# A minibinder against a Clostridium helix-turn-helix protein

The target, a helix-turn-helix family protein from Clostridium: MNYGAKIKLERKKKGLTQKQLAKQLGKSESIIRKYESGNVIPSIEMYEKIANILDVPIDKIMVLPEQEKTEIDSFEIIYDFIEKYFNLYNQQHLIEKIPFPEQMELALNIKNILHNKIEKLTEFIEQN

The starting binder, 67 residues long: SPMSVEDIIREYSRAKTEEELNQAAYRLVGRVFELKRSGKLSRREAIELFLAIIRGYELFAKRLRRQ

Co-folded model of the target and the binder:
């Protein structure tokens, strides 16, 4: 994935060179090249400045870090539990009162517990 | 695509407080599960969007805390 391709596309649409964009940001042309090649990922604050200069919404140029396959695979284990938990009618107002970071910490802890137990069960089955 | 990483970024970018960011995260999660239940997202696509919601939350929360 090229994280910088959207920045390059929108810069070119605006008719700016890398040097001109760098000047408006108060940055070196070198850092703009690194952003556009994907070698350096801008901070959100920098994405906001770039988006403002290019006159586009931040979502048009920003990308999120790619998730690892192992992280995706480990969440497969608990997805049905999480989906059911969020869909339970009588608990919906309680879910929204828990701060999202705390909710995600709980999900991660459950995932780790289940992963460890599945690993132990797999070892037992493979040994007989 | 019925939901994208751009949608996640757009919703989070509008939040001016951690409370608003928290509410945005729950709206995004609810949308993922609804789209998956209605057959508009595969299971794998739903998991990828869910993880993107978590990642985006972490990035935008750090920005809000530095303000």
């Amino acid at each position: 994935m090229n994280y910088g391709a959207k920045i390059k596309l929108e810069r070119k649409k605006k008719g700016l060179t890398q040097k001109q964009l760098a000047k408006q940001l108060g940055k070196s042309e070198s850092i703009i090249r690194k952003y556009e090649s994907g070698n350096v990922i801008p901070s959100i604050e920098m994405y906001e400045k770039i988006a403002n200069i290019l006159d586009v919404p931040i979502d048009k140029i920003m990308v999120l870090p790619e998730q690892e396959k192992t992280e995706i695979d480990s969440f497969e284990i608990i997805y049905d539990f999480i989906e059911k938990y969020f869909n339970l009618y009588n608990q919906q107002h309680l879910i929204e009162k828990i701060p999202f970071p705390e909710q995600m910490e709980l999900a991660l802890n459950i995932k780790n517990i289940l992963h460890n137990k599945i690993e132990k069960l797999t070892e037992f089955i493979e040994q007989n | 695509s019925p939901m994208s990483v751009e949608d996640i970024i757009r919703e989070y970018s509008r939040a001016k407080t951690e409370e608003e960011l928290n509410q945005a995260a729950y709206r995004l999660v609810g949308r993922v599960f609804e789209l998956k239940r209605s057959g508009k997202l595969s299971r794998r696509e739903a998991i990828e969007l869910f993880l993107a919601i978590i990642r985006g939350y972490e990035l935008f929360a750090k920005r809000l805390r530095r303000q």

The binder has three helices. Helix 1 lies against target residues Ile58 to Leu64, and helix 2 against target Phe86 and Phe100. Helix 3 runs from the acidic and aromatic face around target Glu76 and Tyr79 to target Ile44.

All structures and outcomes here are computed: a prediction, not an assay, settles each verdict. Every mutant is built on the incumbent, the best design so far, and compared with it. Swaps always refer to binder residues.

## 1. Arg43→Gly

In a word, the prediction for Arg43→Gly is worse, and by a wide margin. In the incumbent, this helix 3 arginine forms salt bridges with target Glu76 and Asp80, hydrogen-bonds to the Glu76 backbone and rests on Tyr79. The mutant cannot be placed reliably on the target. Glycine offers neither charge nor side chain, and it may also loosen the helix.

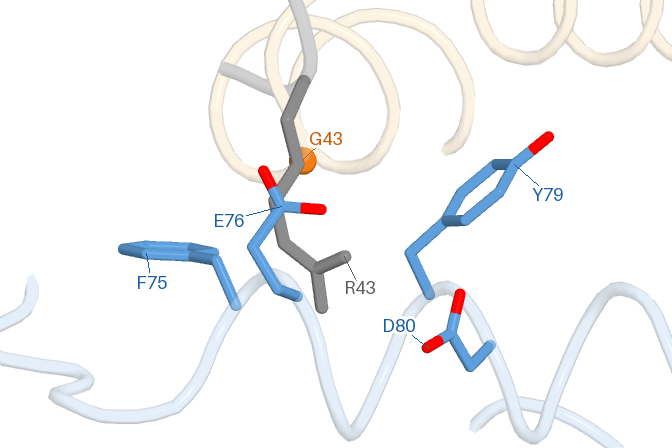
Arg43→Gly beside target Phe75, Glu76, Tyr79 and Asp80, with the old side chain gray, the new one orange and target residues blue. Throughout, dashed lines are the polar contacts of just the one model drawn; some don't hold up in repeat predictions, and the text doesn't count them.

## 2. Glu6→Arg, Lys36→Val, Phe50→Leu

With these swaps in place, predicted binding falls. Arg6 trades a salt bridge to target Lys6 for one to Asp59. Val36 loses the lysine's pairing with target Glu83 and only grazes Tyr79. Leu50 keeps target Phe75 and adds Tyr79, but misses Ile82 and Met104. The shorter side chains may cost more than the new charge pair returns.

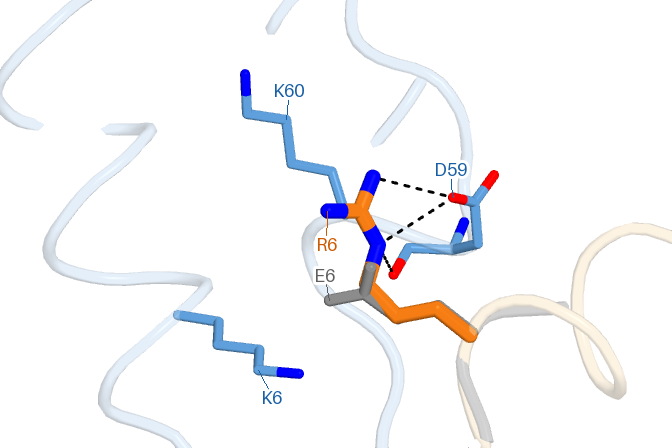
Glu6→Arg with target Lys6, Asp59 and Lys60.

## 3. Phe50→Leu, Leu59→Glu, Phe60→Trp

Per the model, these swaps move binding downward. Leu50 gives up target Phe75, Ile82 and Met104 for Tyr79 alone. Glu59 scarcely reaches target Ile44, a nonpolar partner better suited to leucine, while Trp60 keeps the phenylalanine's contacts with target Ile44 and Met62. Thinner hydrophobic packing is a plausible cause.

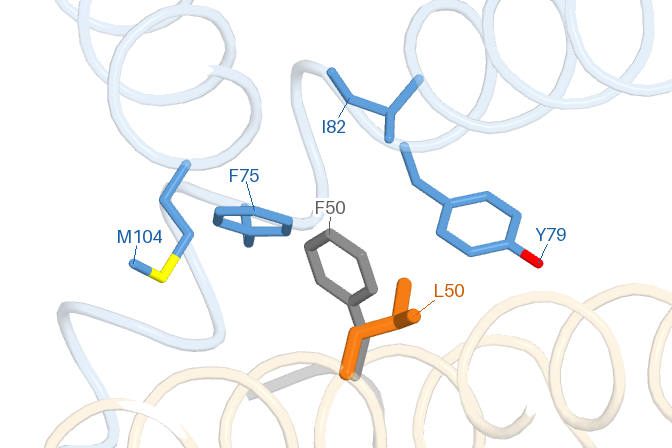
Phe50→Leu with target Phe75, Tyr79, Ile82 and Met104.

## 4. Ile9→Val, Ala46→Arg, Arg63→Glu

This mutant should bind far less avidly than the incumbent, by prediction. No dependable pose emerges, so only the old contacts offer clues. Binder Ile9 nestles among target Ile58, Asp59, Met62 and Leu64, and binder Ala46 sits against target Tyr79, where arginine may not fit. Binder Arg63 pairs with target Glu48, which a glutamate would tend to repel.

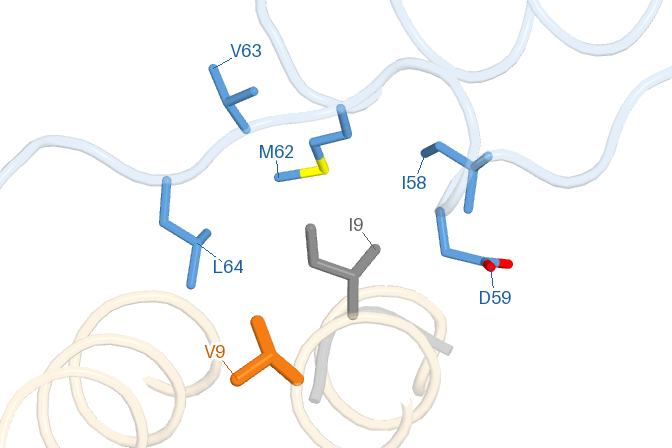
Ile9→Val, laid onto the earlier design's pose, with target Ile58, Asp59, Met62, Val63 and Leu64.

## 5. Glu6→Val, Phe50→Arg, Arg63→Leu

When these swaps are tried, modelled binding drops sharply. Val6 loses the salt bridge to target Lys6. Arg50 abandons target Phe75, Ile82 and Met104 for Tyr79 and a salt bridge with Glu83. Leu63 leaves target Ile44, Glu45 and Glu48 for Ile41. A charge at hydrophobic position 50 is a reasonable suspect, though no swap is tested alone.

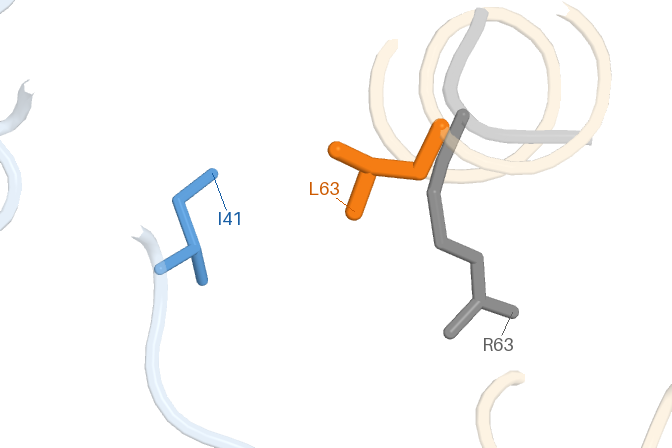
Arg63→Leu near target Ile41, with the old binder laid onto the new pose.

## 6. Val29→Ala, Ala46→Phe, Ala52→Leu

The one-word forecast for this trio is neutral. Ala29 keeps target Phe100 but loses Phe86, Phe46 stays on target Tyr79, and Leu52 settles against target Leu64 and Gln67, which alanine only brushed. Elsewhere, binder Asn22 lets go of target Pro99 and the Phe100 backbone. Gains and losses appear to cancel.

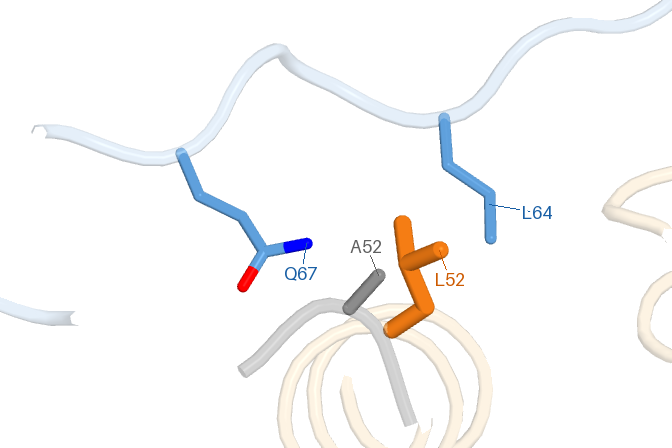
Ala52→Leu with target Leu64 and Gln67.

## 7. Ile47→Val

With Ile47→Val in place, predicted binding rises, and this mutant becomes the incumbent. Valine, one carbon smaller, touches the same target residues: Ile72, Phe75, Glu76 and Tyr79. Nearby, binder Arg43 and Arg44 now lie against target Glu76, although Arg43 loses its backbone hydrogen bond and binder Lys36 its salt bridge. Helix 3 may seat more comfortably, but the contacts do not clearly explain the gain.

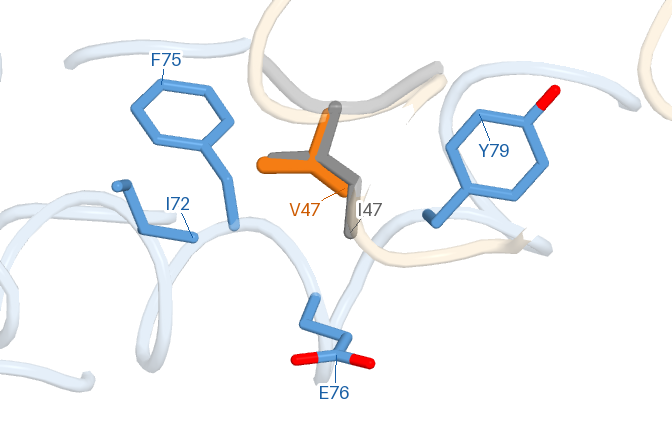
Ile47→Val with target Ile72, Phe75, Glu76 and Tyr79.

## 8. Val29→Leu

Relative to the incumbent, Val29→Leu moves computed binding neither up nor down. On helix 2, valine touches target Phe86 and Phe100, whereas leucine touches only Phe86. Binder Tyr26 meanwhile regains contact with target Glu96. This aromatic patch seems to accept either aliphatic side chain, and the incumbent stands.

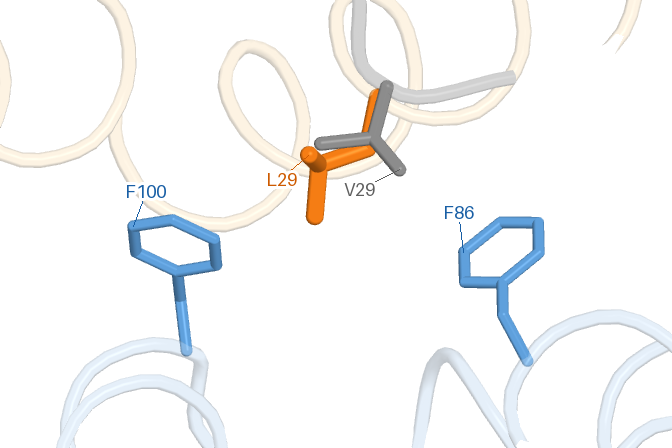
Val29→Leu with target Phe86 and Phe100.

## 9. Val5→Lys, Ala25→Val, Phe50→Val

This mutant is expected to bind less avidly than the incumbent. Lys5 retains only a glancing contact with target Leu64, and Val50 exchanges target Phe75 and Ile82 for Met104. Val25 loses alanine's hold on target Phe100, and binder Asn22 also detaches there. The branched side chain may disturb the close approach of helix 2.

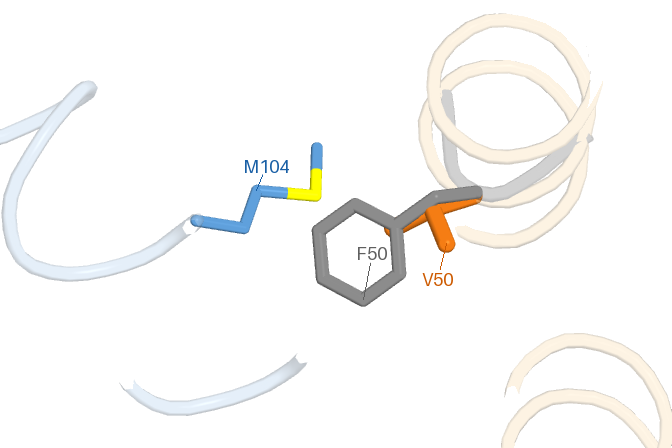
Phe50→Val near target Met104, with the old binder laid onto the new pose.

## 10. Val5→Lys, Val29→Leu, Glu48→Ile

On trying this set, binding rises, per the model, and all three swaps pass into a new incumbent. Lys5 trades packing on target Leu64 for a hydrogen bond to Gln67. Leu29 touches both target Phe86 and Phe100. Ile48 preserves the backbone hydrogen bond to target Gln67 and the contact with Ile72, a natural partner for a nonpolar side chain. Since Val29→Leu alone was neutral, the gain probably involves the other swaps.

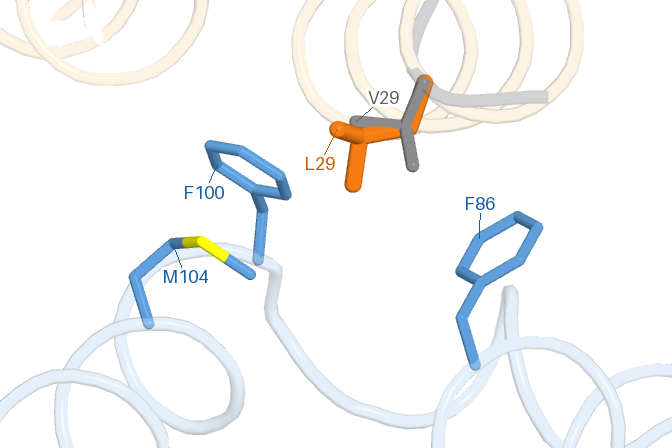
Val29→Leu with target Phe86, Phe100 and Met104.

## 11. Phe33→Arg, Leu51→Pro, Arg63→Asn

Summed up in a word, the predicted result is worse. Arg33 gains a salt bridge to target Glu83 and a hydrogen bond to Asn87, but leaves Tyr79. Pro51 keeps only target Phe75, losing Gln67, Glu71 and Ile72, and proline tends to bend a helix. Asn63 stays on target Ile44 without the salt bridge to Glu48. The new polar bonds apparently cannot cover these losses.

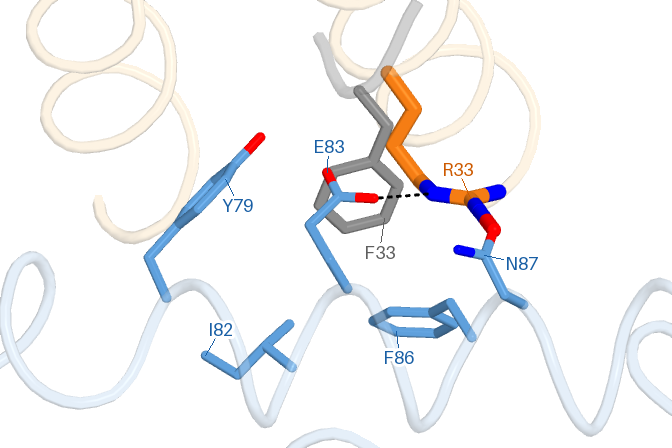
Phe33→Arg with target Tyr79, Ile82, Glu83, Phe86 and Asn87.

## 12. Tyr12→Asp, Asn22→Gln, Arg55→Met

With these swaps, predicted binding falls steeply, and the model finds no trustworthy pose. In the incumbent, binder Asn22 hydrogen-bonds to the backbone of target Phe100, a geometry that longer glutamine may miss. Binder Tyr12 only skims target Phe100, and binder Arg55 target Pro65 and Gln67. Such light contacts explain little, so the binder's own fold may be affected.

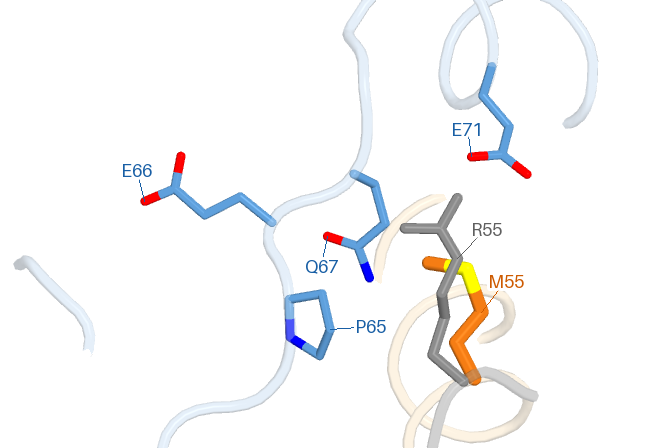
Arg55→Met, laid onto the earlier design's pose, with target Pro65, Glu66, Gln67 and Glu71.

## 13. Ser13→Leu, Asn22→Lys, Arg66→His

Per the model, this combination moves binding far downward. Leu13 gains firmer contact with target Ile58, but binder Ile9 loses it. Lys22 forfeits the hydrogen bond to the target's Phe100 backbone, and His66 the salt bridge to target Glu45. Binder Tyr26 also slips from target Phe86 and the Ile98 backbone. Losing polar anchors at both ends of the site probably contributes.

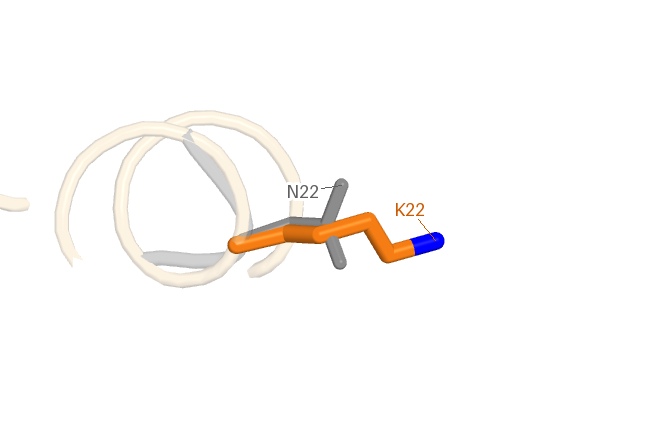
Asn22→Lys, with the old binder laid onto the new pose and no target residue close enough to draw.

## 14. Arg10→Ser, Leu29→Gln, Arg55→Val

The predicted binding of this mutant is much less avid than the incumbent's, and its placement is uncertain. Ser10 cannot reproduce arginine's salt bridge with target Asp59. Gln29 puts a polar amide where leucine meets target Phe86 and Phe100. Val55 replaces an arginine only lightly engaged with target Pro65 and Gln67. Any of them could contribute.

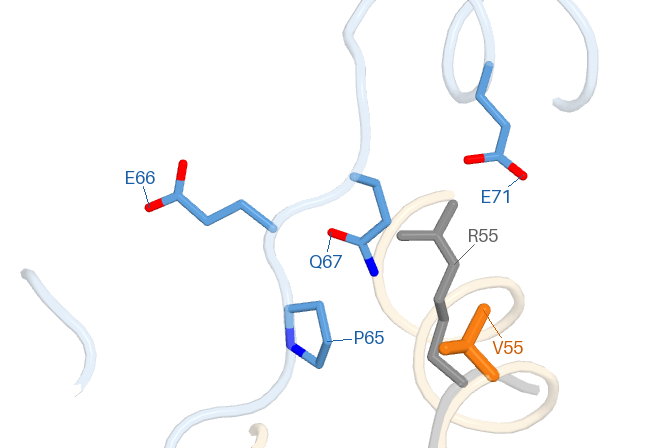
Arg55→Val, laid onto the earlier design's pose, with target Pro65, Glu66, Gln67 and Glu71.

## 15. Arg55→Leu, Tyr57→Arg, Leu59→Met

When these three are tried, modelled binding drops heavily, again without a reliable pose. Arg57 removes a ring that lies on target Phe100 and Pro101, while Met59 is a mild change beside target Ile44. Every mutant with a nonpolar residue in place of binder Arg55 has fared badly. That arginine may matter more than its contacts suggest, but it never changes alone.

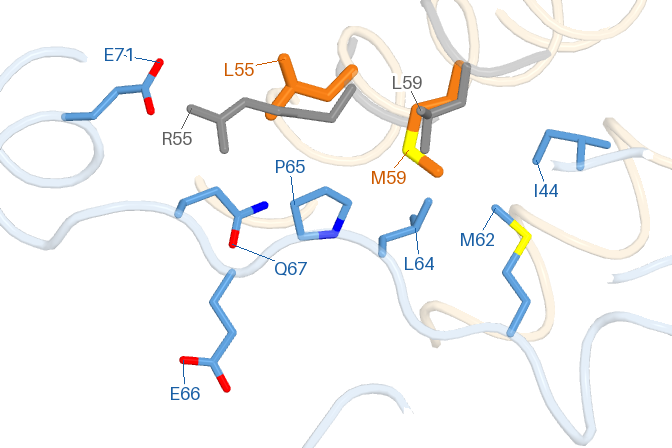
Arg55→Leu and Leu59→Met, laid onto the earlier design's pose, with target Ile44, Met62, Leu64, Pro65, Gln67 and Glu71.

## 16. Gly30→Arg, Lys36→Tyr, Arg43→Gly

The computed verdict, in brief, is much worse. Arg30, like the glycine before it, finds no lasting partner, and Tyr36 loses lysine's contact with target Tyr79. Gly43 gives up target Tyr79 and the salt bridge to Asp80, and hardly reaches Glu76. Given mutant 1, Arg43→Gly could account for the decline by itself.

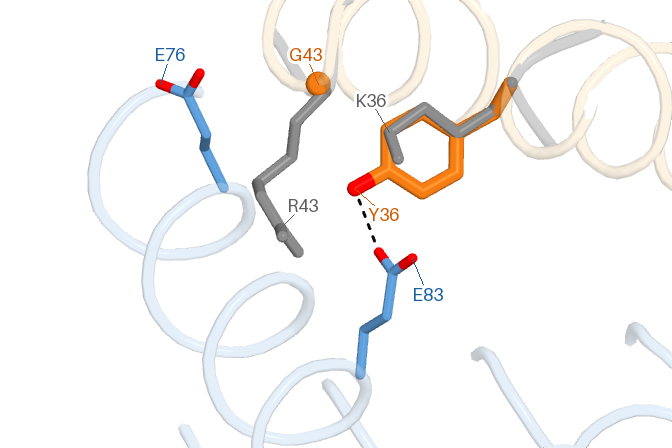
Arg43→Gly and Lys36→Tyr near target Glu76 and Glu83, with the old binder laid onto the new pose.

## 17. Phe50→Val, Ile54→Trp, Arg63→Leu

With these swaps in place, predicted binding rises, and the mutant becomes the incumbent. Trp54 keeps isoleucine's contacts with target Phe100 and Met104 and extends to Phe75 and Leu108. Val50, a helical turn away, leaves target Ile82 and Met104 and sits on Phe75 and Tyr79. Leu63 trades the salt bridge with target Glu48 for nonpolar packing on Ile41 and Ile44.

Val50 and Leu63 each appeared earlier in poorer mutants, so context seems to matter. The smaller residue at 50 may make room for the indole at 54, though no swap is isolated.

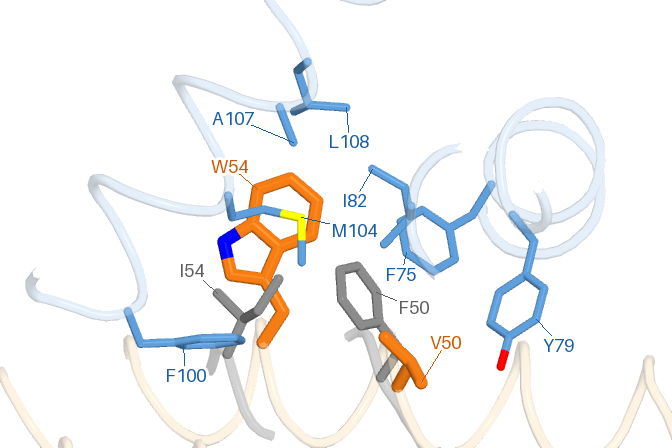
Ile54→Trp and Phe50→Val with target Phe75, Tyr79, Ile82, Phe100, Met104 and Leu108.

## What the target favors

Mutant 17 is the best design overall, predicted to bind far better than the start: SPMSKEDIIREYSRAKTEEELNQAAYRLLGRVFELKRSGKLSRREAVILVLAIWRGYELFAKLLRRQ

It carries Val5→Lys, Val29→Leu, Ile47→Val, Glu48→Ile, Phe50→Val, Ile54→Trp and Arg63→Leu.

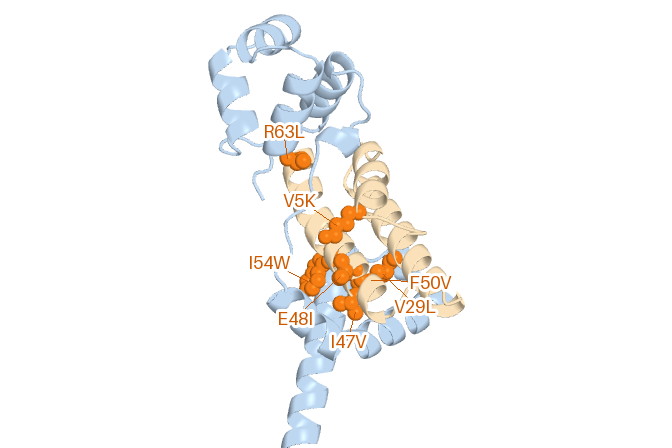
The final complex, target pale blue and binder pale orange, with side chains that differ from the start shown as orange spheres.

The predictions favor a hydrophobic center on binder helix 3: valine at 47, leucine at 51, and tryptophan at 54 paired with valine at 50, together covering target Phe75, Tyr79, Phe100 and Met104. On helix 2, they favor an aliphatic residue at 29 near target Phe86. The best design also retains binder Asn22 and Tyr26 for hydrogen bonds to the target backbone, Tyr57 against target Phe100, and Ile9 against target Met62 and Leu64.

Around this center, the predictions favor positive charges facing target acids. Binder Arg43, opposite target Glu76 and Asp80, has the strongest evidence. Binder Arg10 and Arg55, paired with target Asp59 and Glu71 in the final model, also look worth keeping.

The clearest thing to avoid is glycine at binder position 43. Mutants with polar or charged residues at 29, 50 or 57, proline at 51, or a replacement for Asn22 are also predicted to bind less well, though those warnings rest on combined swaps.